Designing a minibinder for an HTH merR-type domain

The target is an HTH merR-type domain-containing protein from the Terrabacteria group.

Target sequence: MKTYSIRELSELFALPASTLRYYEEVGLLTDIKRDGKHRVYEECHFHRLKALCCFKETGMSIAQLQTFFSYEKDTNKNEEMVELLAEHTEKVSAQIENLQKNMQHVQRKLAFYQDICQAKQAQQPLPEWDEYRDKVFPRI

Starting binder: SKSSDDDDNEEADDADVAWLASMSLDDLAFVVRRAKRNVGGIVSRRKLERFQRAYRVKAAREAAEQQQQ

Computed backbone of the complex, before any changes:
């Protein structure tokens, strides 16, 4: 069975050890064994922490995470879990669309300055930004 | 003479590399992504480089195994 110390998890997840202790205090990490005074984390804690990081990165609060894991423990809460995850999926979809729009702007700027560099090397008239302002690039 | 007087630090880092080798490629990718965003804080540049090397070694091994099929 693979186990981790608090220092090992802290480094693997780039999280302060105080944050890992806090997650235990608020019930986001549970069933942590001890070897003497030292915490012993297992593979289940590693993967729980991966899920925590994913949901935190996509905008869940600590309270929403507590709700998620309470539903996970309760077989009578499966419909509530579906509703929670569906709502979060819509939120993440909106984030993805916003990033794709921002990527279009970055791609317009890139194409513009690449063409400026080419025009200068060829001693030709420089392109104007108006030609790129509404250009549409393939997604990803 | 030694190339550096911090050999103990390098040996401890090498022990960390041993347990990285047991991780799946997906888990290593996650670890590298987290470390890249946090270089200079909890994760040193040397630690990030070790995570990246573990990822590259495992990715190369899995690609080689897939070509044998």
């Amino acid at each position: 069975m693979k186990t981790y110390s608090i220092r090992e998890l802290s480094e693997l997840f780039a999280l302060p050890a105080s944050t890992l202790r806090y997650y235990e205090e608020v019930g986001l990490l549970t069933d942590i064994k001890r070897d003497g005074k030292h915490r012993v984390y297992e593979e289940c804690h590693f993967h729980r922490l991966k899920a925590l990081c994913c949901f935190k990165e996509t905008g869940m609060s600590i309270a929403q995470l507590q709700t998620f894991f309470s539903y996970e423990k309760d077989t009578n809460k499966n419909e509530e879990m579906v509703e929670l995850l569906a709502e979060h999926t819509e939120k993440v979809s909106a984030q993805i669309e916003n990033l794709q729009k921002n990527m279009q702007h970055v791609q317009r700027k890139l194409a513009f300055y690449q063409d400026i560099c080419q025009a200068k090397q060829a001693q030709q008239p420089l392109p104007e930004w108006d030609e790129y302002r509404d250009k549409v690039f393939p997604r990803i | 003479s030694k190339s550096s007087d911090d050999d103990d630090n390098e040996e401890a880092d090498d022990a960390d590399v041993a347990w990285l080798a047991s991780m799946s490629l997906d888990d290593l990718a996650f670890v590298v992504r987290r470390a890249k965003r946090n270089v200079g804080g909890i994760v040193s540049r040397r630690k990030l480089e070790r995570f990246q090397r573990a990822y590259r070694v495992k990715a190369a091994r899995e690609a080689a195994e897939q070509q044998q099929q």

All structures and outcomes here are computed predictions, plausible but untested by experiment.

1. What does Asp26Gly/Phe51Ala do to the starting binder, whose Asp26 grazes target Lys50 and whose Phe51 rests against target Leu12? Result: The modelled interaction gets much weaker. Gly26 still grazes Lys50, but Ala51 loses Leu12. Lost hydrophobic contact and a helix loosened by glycine could both contribute.

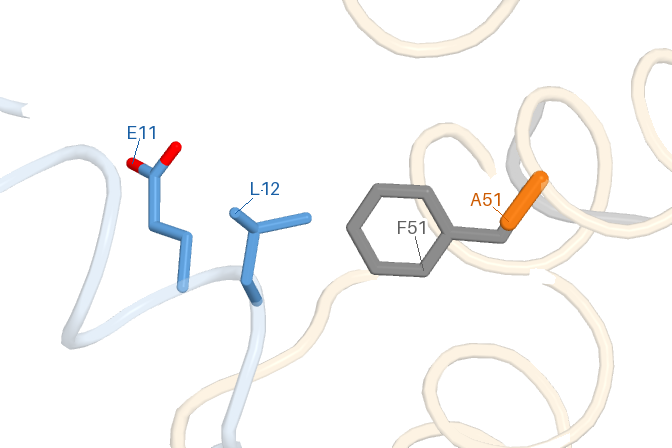
Phe51Ala near target Glu11 and Leu12, with the old side chain gray, the new one orange and target residues blue. In every panel, a dashed line is a polar contact in that particular model; only those that persist from model to model count as bonds in the text.

2. In the binder's first connecting loop, Met23 touches target Phe46. How does Met23Gln/Asp26Ala fare? Result: The predicted effect is strongly negative. Gln23 makes no lasting contact, Ala26 only brushes target Lys50, and binder Trp19 and Asn38 lose target Glu8 and Ala14, respectively. A polar amide may suit the aromatic surface poorly.

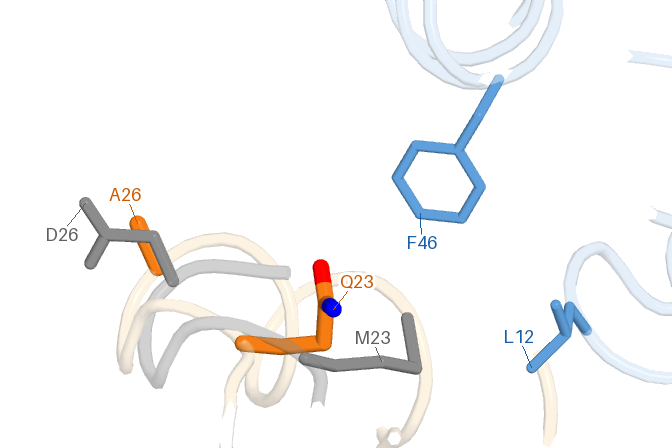
Met23Gln/Asp26Ala near target Leu12 and Phe46.

3. Does Asp14Glu/Lys36Glu/Arg61Leu matter, when it changes one residue in each binder helix and none holds on to the target? Result: It is predicted to be neutral and is not kept. Binder Ser22 gains a hydrogen bond to target Lys2, but the new side chains stay off the interface, which probably explains the tolerance.

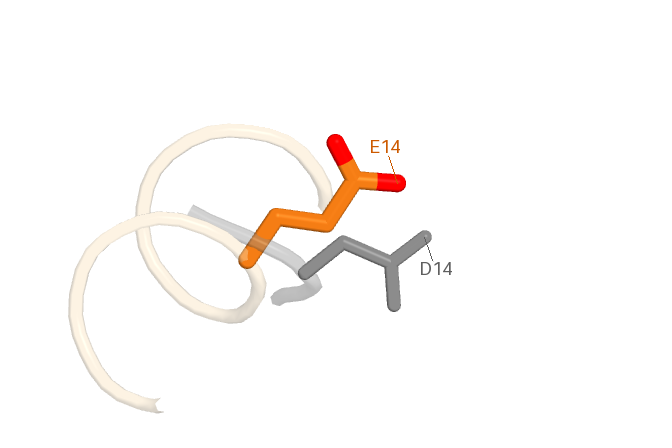
Asp14Glu, with no target residue close enough to draw.

4. Binder Leu20 lightly touches target Leu12, which Phe51 also contacts. What follows from Leu20Met/Phe51Asp? Result: The pair is predicted to destabilize the complex severely. No reliable binding arrangement emerges, possibly because aspartate puts a charge against a hydrophobic side chain.

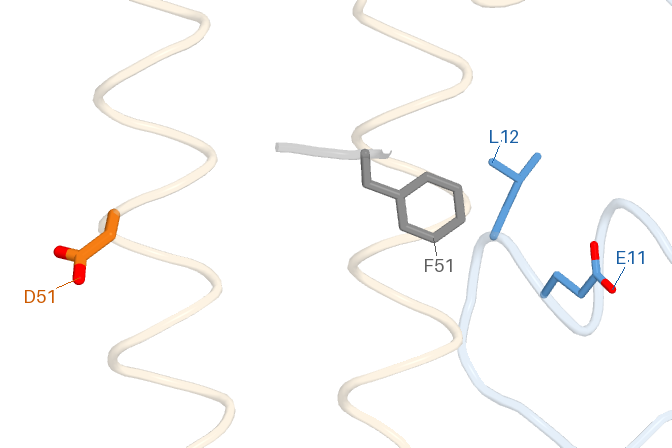
Phe51Asp overlaid on the earlier design's pose, near target Glu11 and Leu12.

5. In binder helix 2, Asp27 touches target Phe46 and forms a salt bridge with target Lys50, while Ile42 in the next loop lies against target Ala14, Leu15 and Pro16. What about Asp27Met/Ile42Arg? Result: The modelled interaction gets stronger, and this variant becomes the current lead. Met27 gives up the salt bridge and contacts target Phe46 and His47, while Arg42 keeps all three loop contacts, plausibly through its long aliphatic stem. Binder Phe30 also reaches target Phe46, and binder Asp16 no longer sits near the like charge of target Glu11. Either mutation could be responsible.

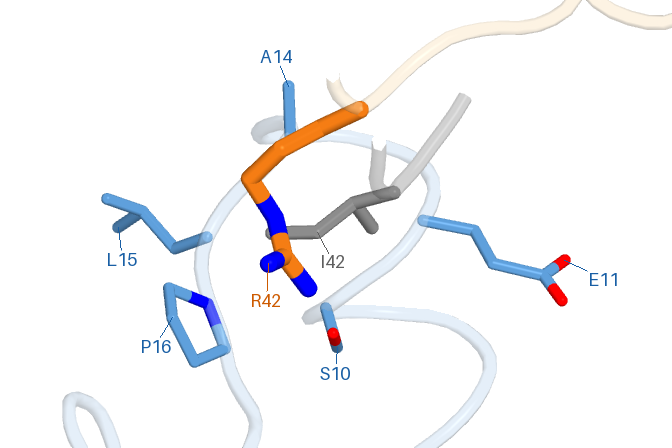
Ile42Arg near target Ser10, Glu11, Ala14, Leu15 and Pro16.

6. The current lead's Met27 contacts target Phe46 and His47, its Val31 contacts target Leu12 and Phe46, and its Lys47 pairs with target Glu11. Where does Met27Arg/Val31Pro/Lys47Tyr take it? Result: This is expected to hurt badly, and the binder's placement becomes uncertain. Proline may disrupt helix 2, and tyrosine cannot form the salt bridge.

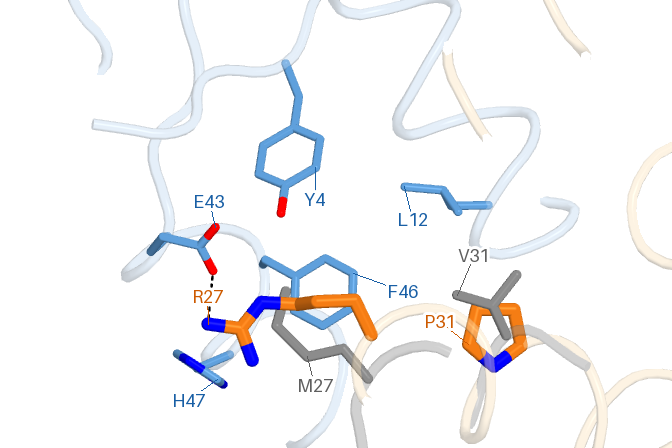
Met27Arg/Val31Pro near target Tyr4, Leu12, Glu43, Phe46 and His47.

7. What if Met27Asp/Arg61Leu restores the original residue beside target Phe46 and His47 and replaces the noncontacting Arg61? Result: The predicted effect is negligible, so Met27 stays. Asp27 touches Phe46, hydrogen-bonds to His47 and regains target Lys50, perhaps offsetting a few hydrophobic contacts lost nearby. This suggests that Arg42 supplied much of the gain in variant 5.

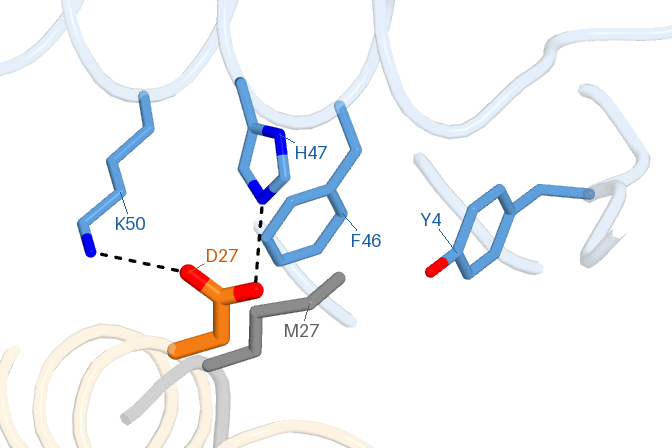
Met27Asp near target Tyr4, Phe46, His47 and Lys50.

8. Binder Phe30 lies against target Phe13, Phe46 and Lys50. Binder Arg34 hydrogen-bonds to the target's Phe13 backbone, touches Cys53 and pairs with Glu57, while Arg42 covers the target's Ala14 loop. How does Phe30Tyr/Arg34Glu/Arg42Tyr perform? Result: It is predicted to be highly deleterious, with no dependable docking. Placing a negative charge opposite Glu57 is a likely cause, though it is not tested alone.

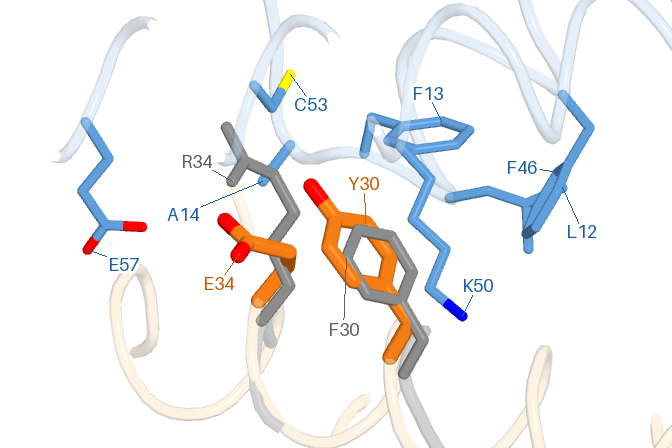
Arg34Glu and Phe30Tyr near target Leu12, Phe13, Ala14, Phe46, Lys50, Cys53 and Glu57.

9. Binder Arg37 also pairs with target Glu57, and Phe51 meets target Leu12. What comes of Arg37Ile/Phe51Leu? Result: The modelled interaction weakens sharply. Neither new residue keeps a contact, and binder Asp26 loses a salt bridge to target Lys50. Isoleucine cannot pair with a charge, and leucine may lack the ring's reach.

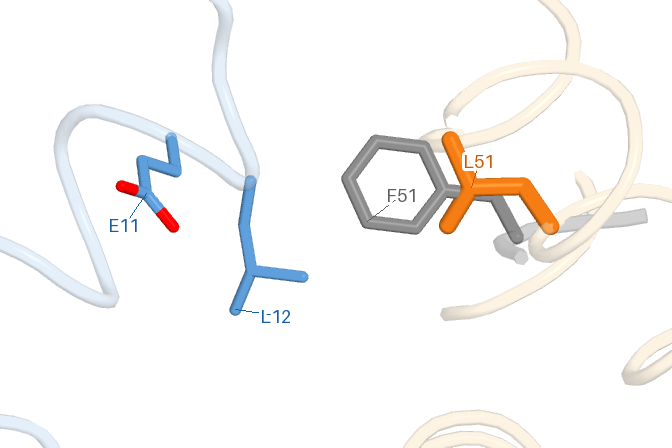
Phe51Leu near target Glu11 and Leu12.

10. How does the binder respond to Arg37Phe/Arg42Leu, which replaces its arginines at target Glu57 and at the Ala14 loop? Result: The predicted effect is negative. Phe37 has no lasting partner, and Leu42 retains Ala14 but loses target Leu15 and Pro16. The missing salt bridge and reduced loop coverage may both count.

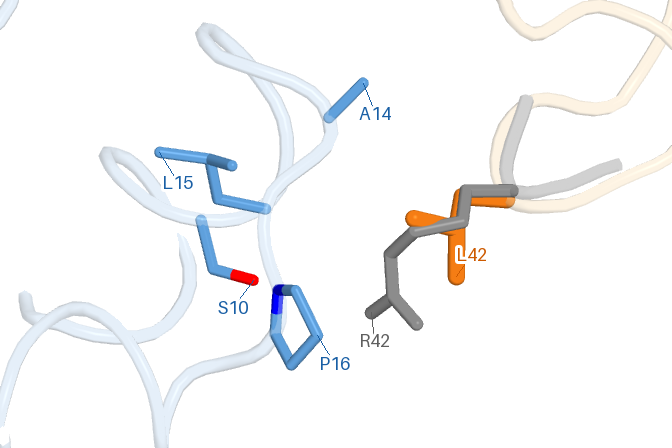
Arg42Leu near target Ser10, Ala14, Leu15 and Pro16.

11. Binder Ser22 hydrogen-bonds to target Lys2, Phe30 sits against target Phe13, Phe46 and Lys50, and Arg42 spans the target's Ala14 loop. What does Ser22Gln/Phe30Asp/Arg42Leu bring? Result: A large destabilization is predicted, with no trustworthy binding position. Leu42 still allowed docking in variant 10, so suspicion falls mainly on the short, charged Asp30 facing aromatic rings.

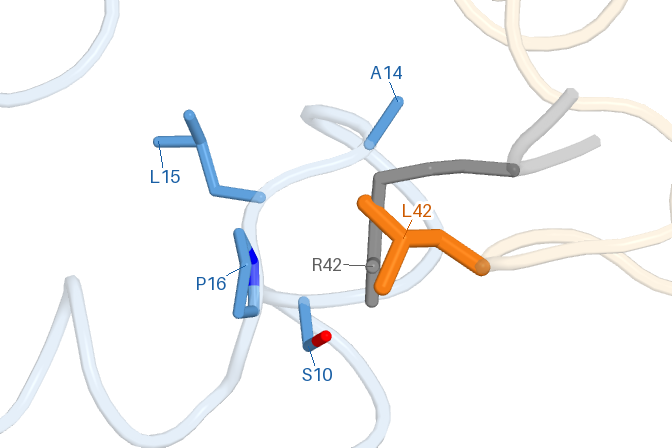
Arg42Leu beside target Ser10, Ala14, Leu15 and Pro16.

12. Binder Met23 now touches target Lys2, Leu12 and Phe46, sharing Phe46 with binder Phe30. What is the effect of Met23Phe/Phe30Arg? Result: It is expected to hurt greatly, leaving the binding geometry unresolved. A rigid ring may fit poorly at 23, and position 30 again trades an aromatic group for a charge.

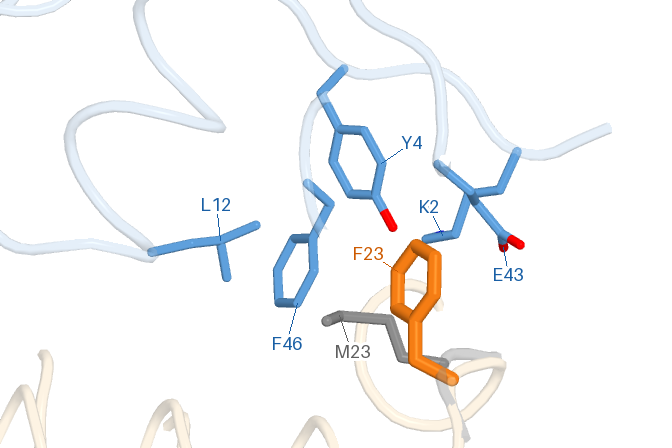
Met23Phe overlaid on the earlier design's pose, near target Lys2, Tyr4, Leu12, Glu43 and Phe46.

13. Ser3, in the binder's N-terminal tail, has no regular partner, whereas Phe30 meets target Phe13, Phe46 and Lys50. What happens with Ser3Leu/Phe30Tyr? Result: The pair is predicted to stabilize the complex and becomes the current lead. Leu3 reaches target Glu11, and Tyr30 preserves all three contacts, probably because the ring remains. The credit cannot be divided, but tyrosine alone seems unlikely to explain variant 8.

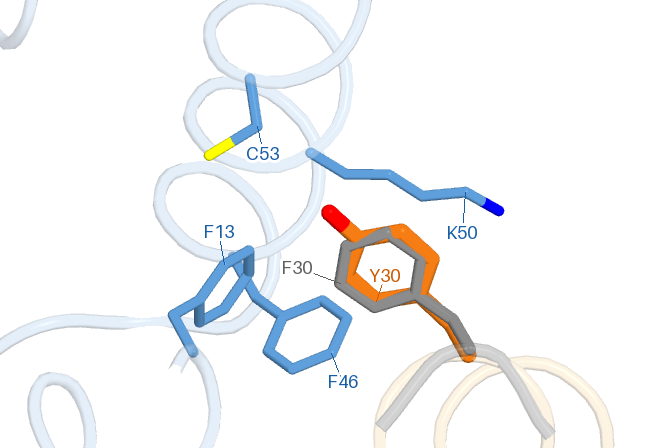
Phe30Tyr near target Phe13, Phe46, Lys50 and Cys53.

14. In binder helix 1, Asp14 is off the interface and Ser22 hydrogen-bonds to target Lys2. Does Asp14Glu/Ser22Thr change anything? Result: The modelled interaction is essentially unchanged, and the current lead stands. Glu14 remains unengaged and Thr22 keeps the bond, presumably through its hydroxyl, although binder Trp19 loses its backbone hydrogen bond to Lys2.

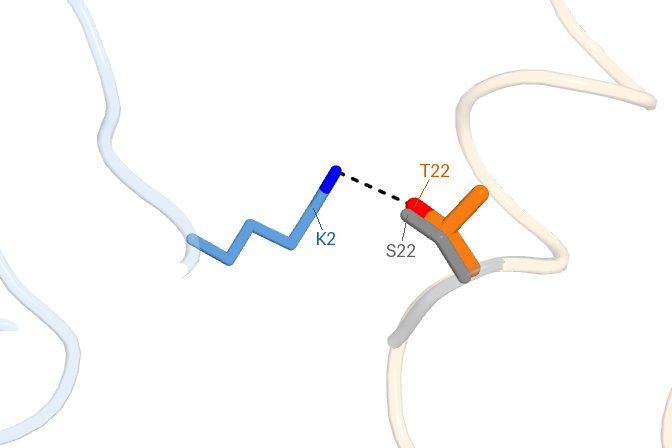
Ser22Thr near target Lys2.

15. What about Ser22Thr/Val31Ala, which alters both that partner of target Lys2 and the valine against target Leu12 and Phe46? Result: The variant is predicted to be deleterious. Thr22 still holds Lys2, but Ala31 loses Phe46 and only skims Leu12, while binder Trp19 shifts from target Lys2 and Tyr4 to Leu12. Since Thr22 was just tolerated, the smaller side chain at 31 is the likelier cause.

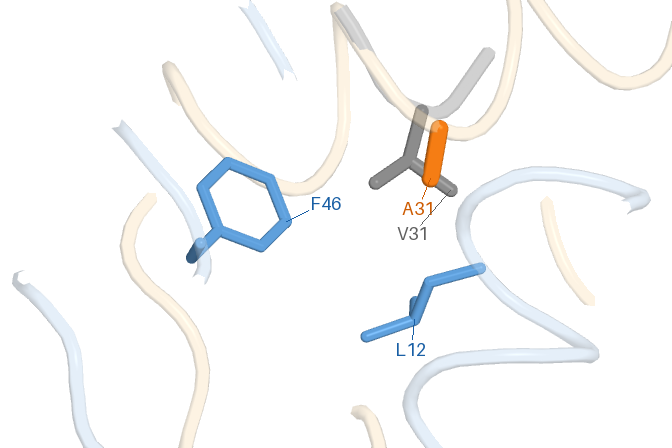
Val31Ala near target Leu12 and Phe46.

16. Binder Val31 contacts target Leu12 and Phe46, and Arg37 pairs with target Glu57. How does Val31Glu/Arg37Ala turn out? Result: The predicted effect is severely negative, and no credible arrangement is found. The variant probably buries a charge in a hydrophobic patch while giving up a salt bridge.

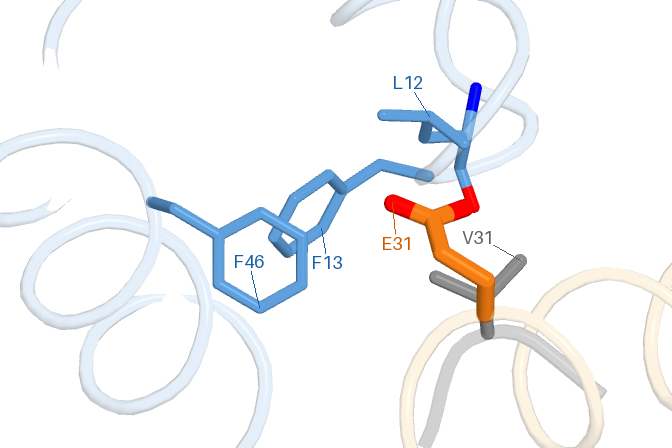
Val31Glu overlaid on the earlier design's pose, near target Leu12, Phe13 and Phe46.

17. Binder Lys2 brushes target Glu8, while Arg34 engages target Phe13, Cys53 and Glu57. What does Lys2Phe/Arg34Glu do? Result: The modelled interaction gets far weaker, with no settled placement. Both variants carrying Glu34 behave this way, which points to lost arginine contacts and repulsion from Glu57.

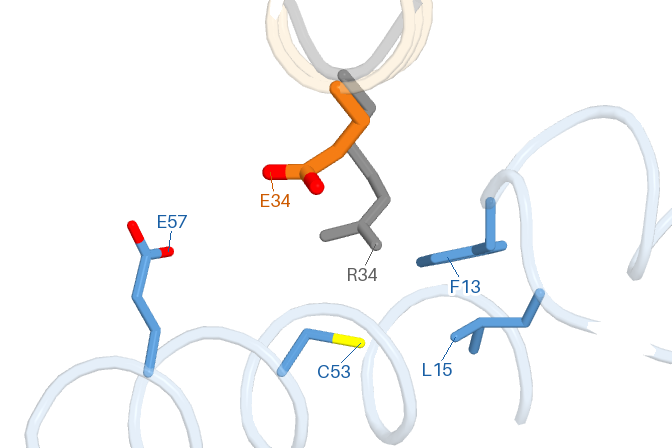
Arg34Glu near target Phe13, Leu15, Cys53 and Glu57.

18. Binder Asp16 and Ser24 have no persistent contacts, and Asn38 touches target Ala14. Where does Asp16Ile/Ser24Pro/Asn38Phe leave the design? Result: The combination is expected to help and becomes the current lead. Ile16 stays off the interface, Pro24 grazes target Tyr4 and Glu43, and Phe38 rests on Ala14. Binder Met23 exchanges target Phe46 for Tyr4, Met27 also reaches Tyr4, and Arg42 gains a hydrogen bond to the Ala14 backbone. Proline may stiffen the loop and phenylalanine may cover Ala14 better, but no mutation is isolated.

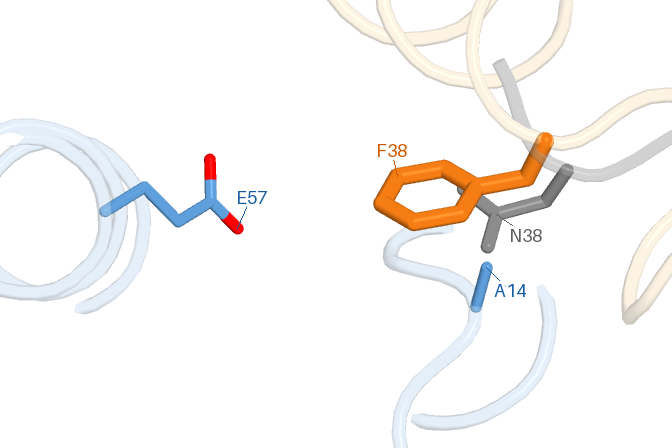
Asn38Phe near target Ala14 and Glu57.

Variant 18 is the best overall, carrying Ser3Leu/Asp16Ile/Ser24Pro/Asp27Met/Phe30Tyr/Asn38Phe/Ile42Arg. Its interface is confidently modelled, and its predicted interaction is far stronger than the starting binder's.

Final binder: SKLSDDDDNEEADDAIVAWLASMPLDMLAYVVRRAKRFVGGRVSRRKLERFQRAYRVKAAREAAEQQQQ

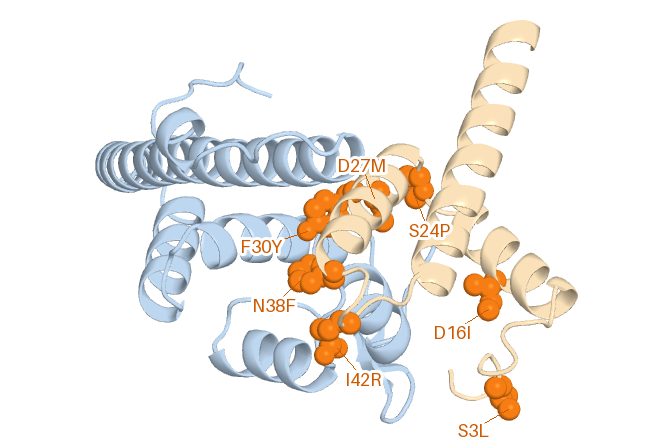
The final complex, with the target pale blue, the binder pale orange and side chains that differ from the start as orange spheres.

What does this target want? The predictions favor nonpolar cover for its Tyr4, Leu12, Phe13 and Phe46, supplied by binder Trp19, Met23, an aromatic ring at 30 and Val31. Binder position 27 accepts methionine or aspartate. Around this patch, they favor positive partners for the target's acids: Arg34 and Arg37 for Glu57, and Lys47 for Glu11. Binder Arg42 and Phe38 suit the target's Ala14 loop, and a small hydroxyl residue at 22 suits target Lys2.

The predictions argue against charges at binder positions 30 and 31, alanine or proline at 31, glutamate at 34 and nonpolar replacements for Arg37. They also favor keeping Phe51, since every variant replacing it fares much worse, although it is not among the final design's main contacts. Because the mutations come in groups, these preferences remain inferences.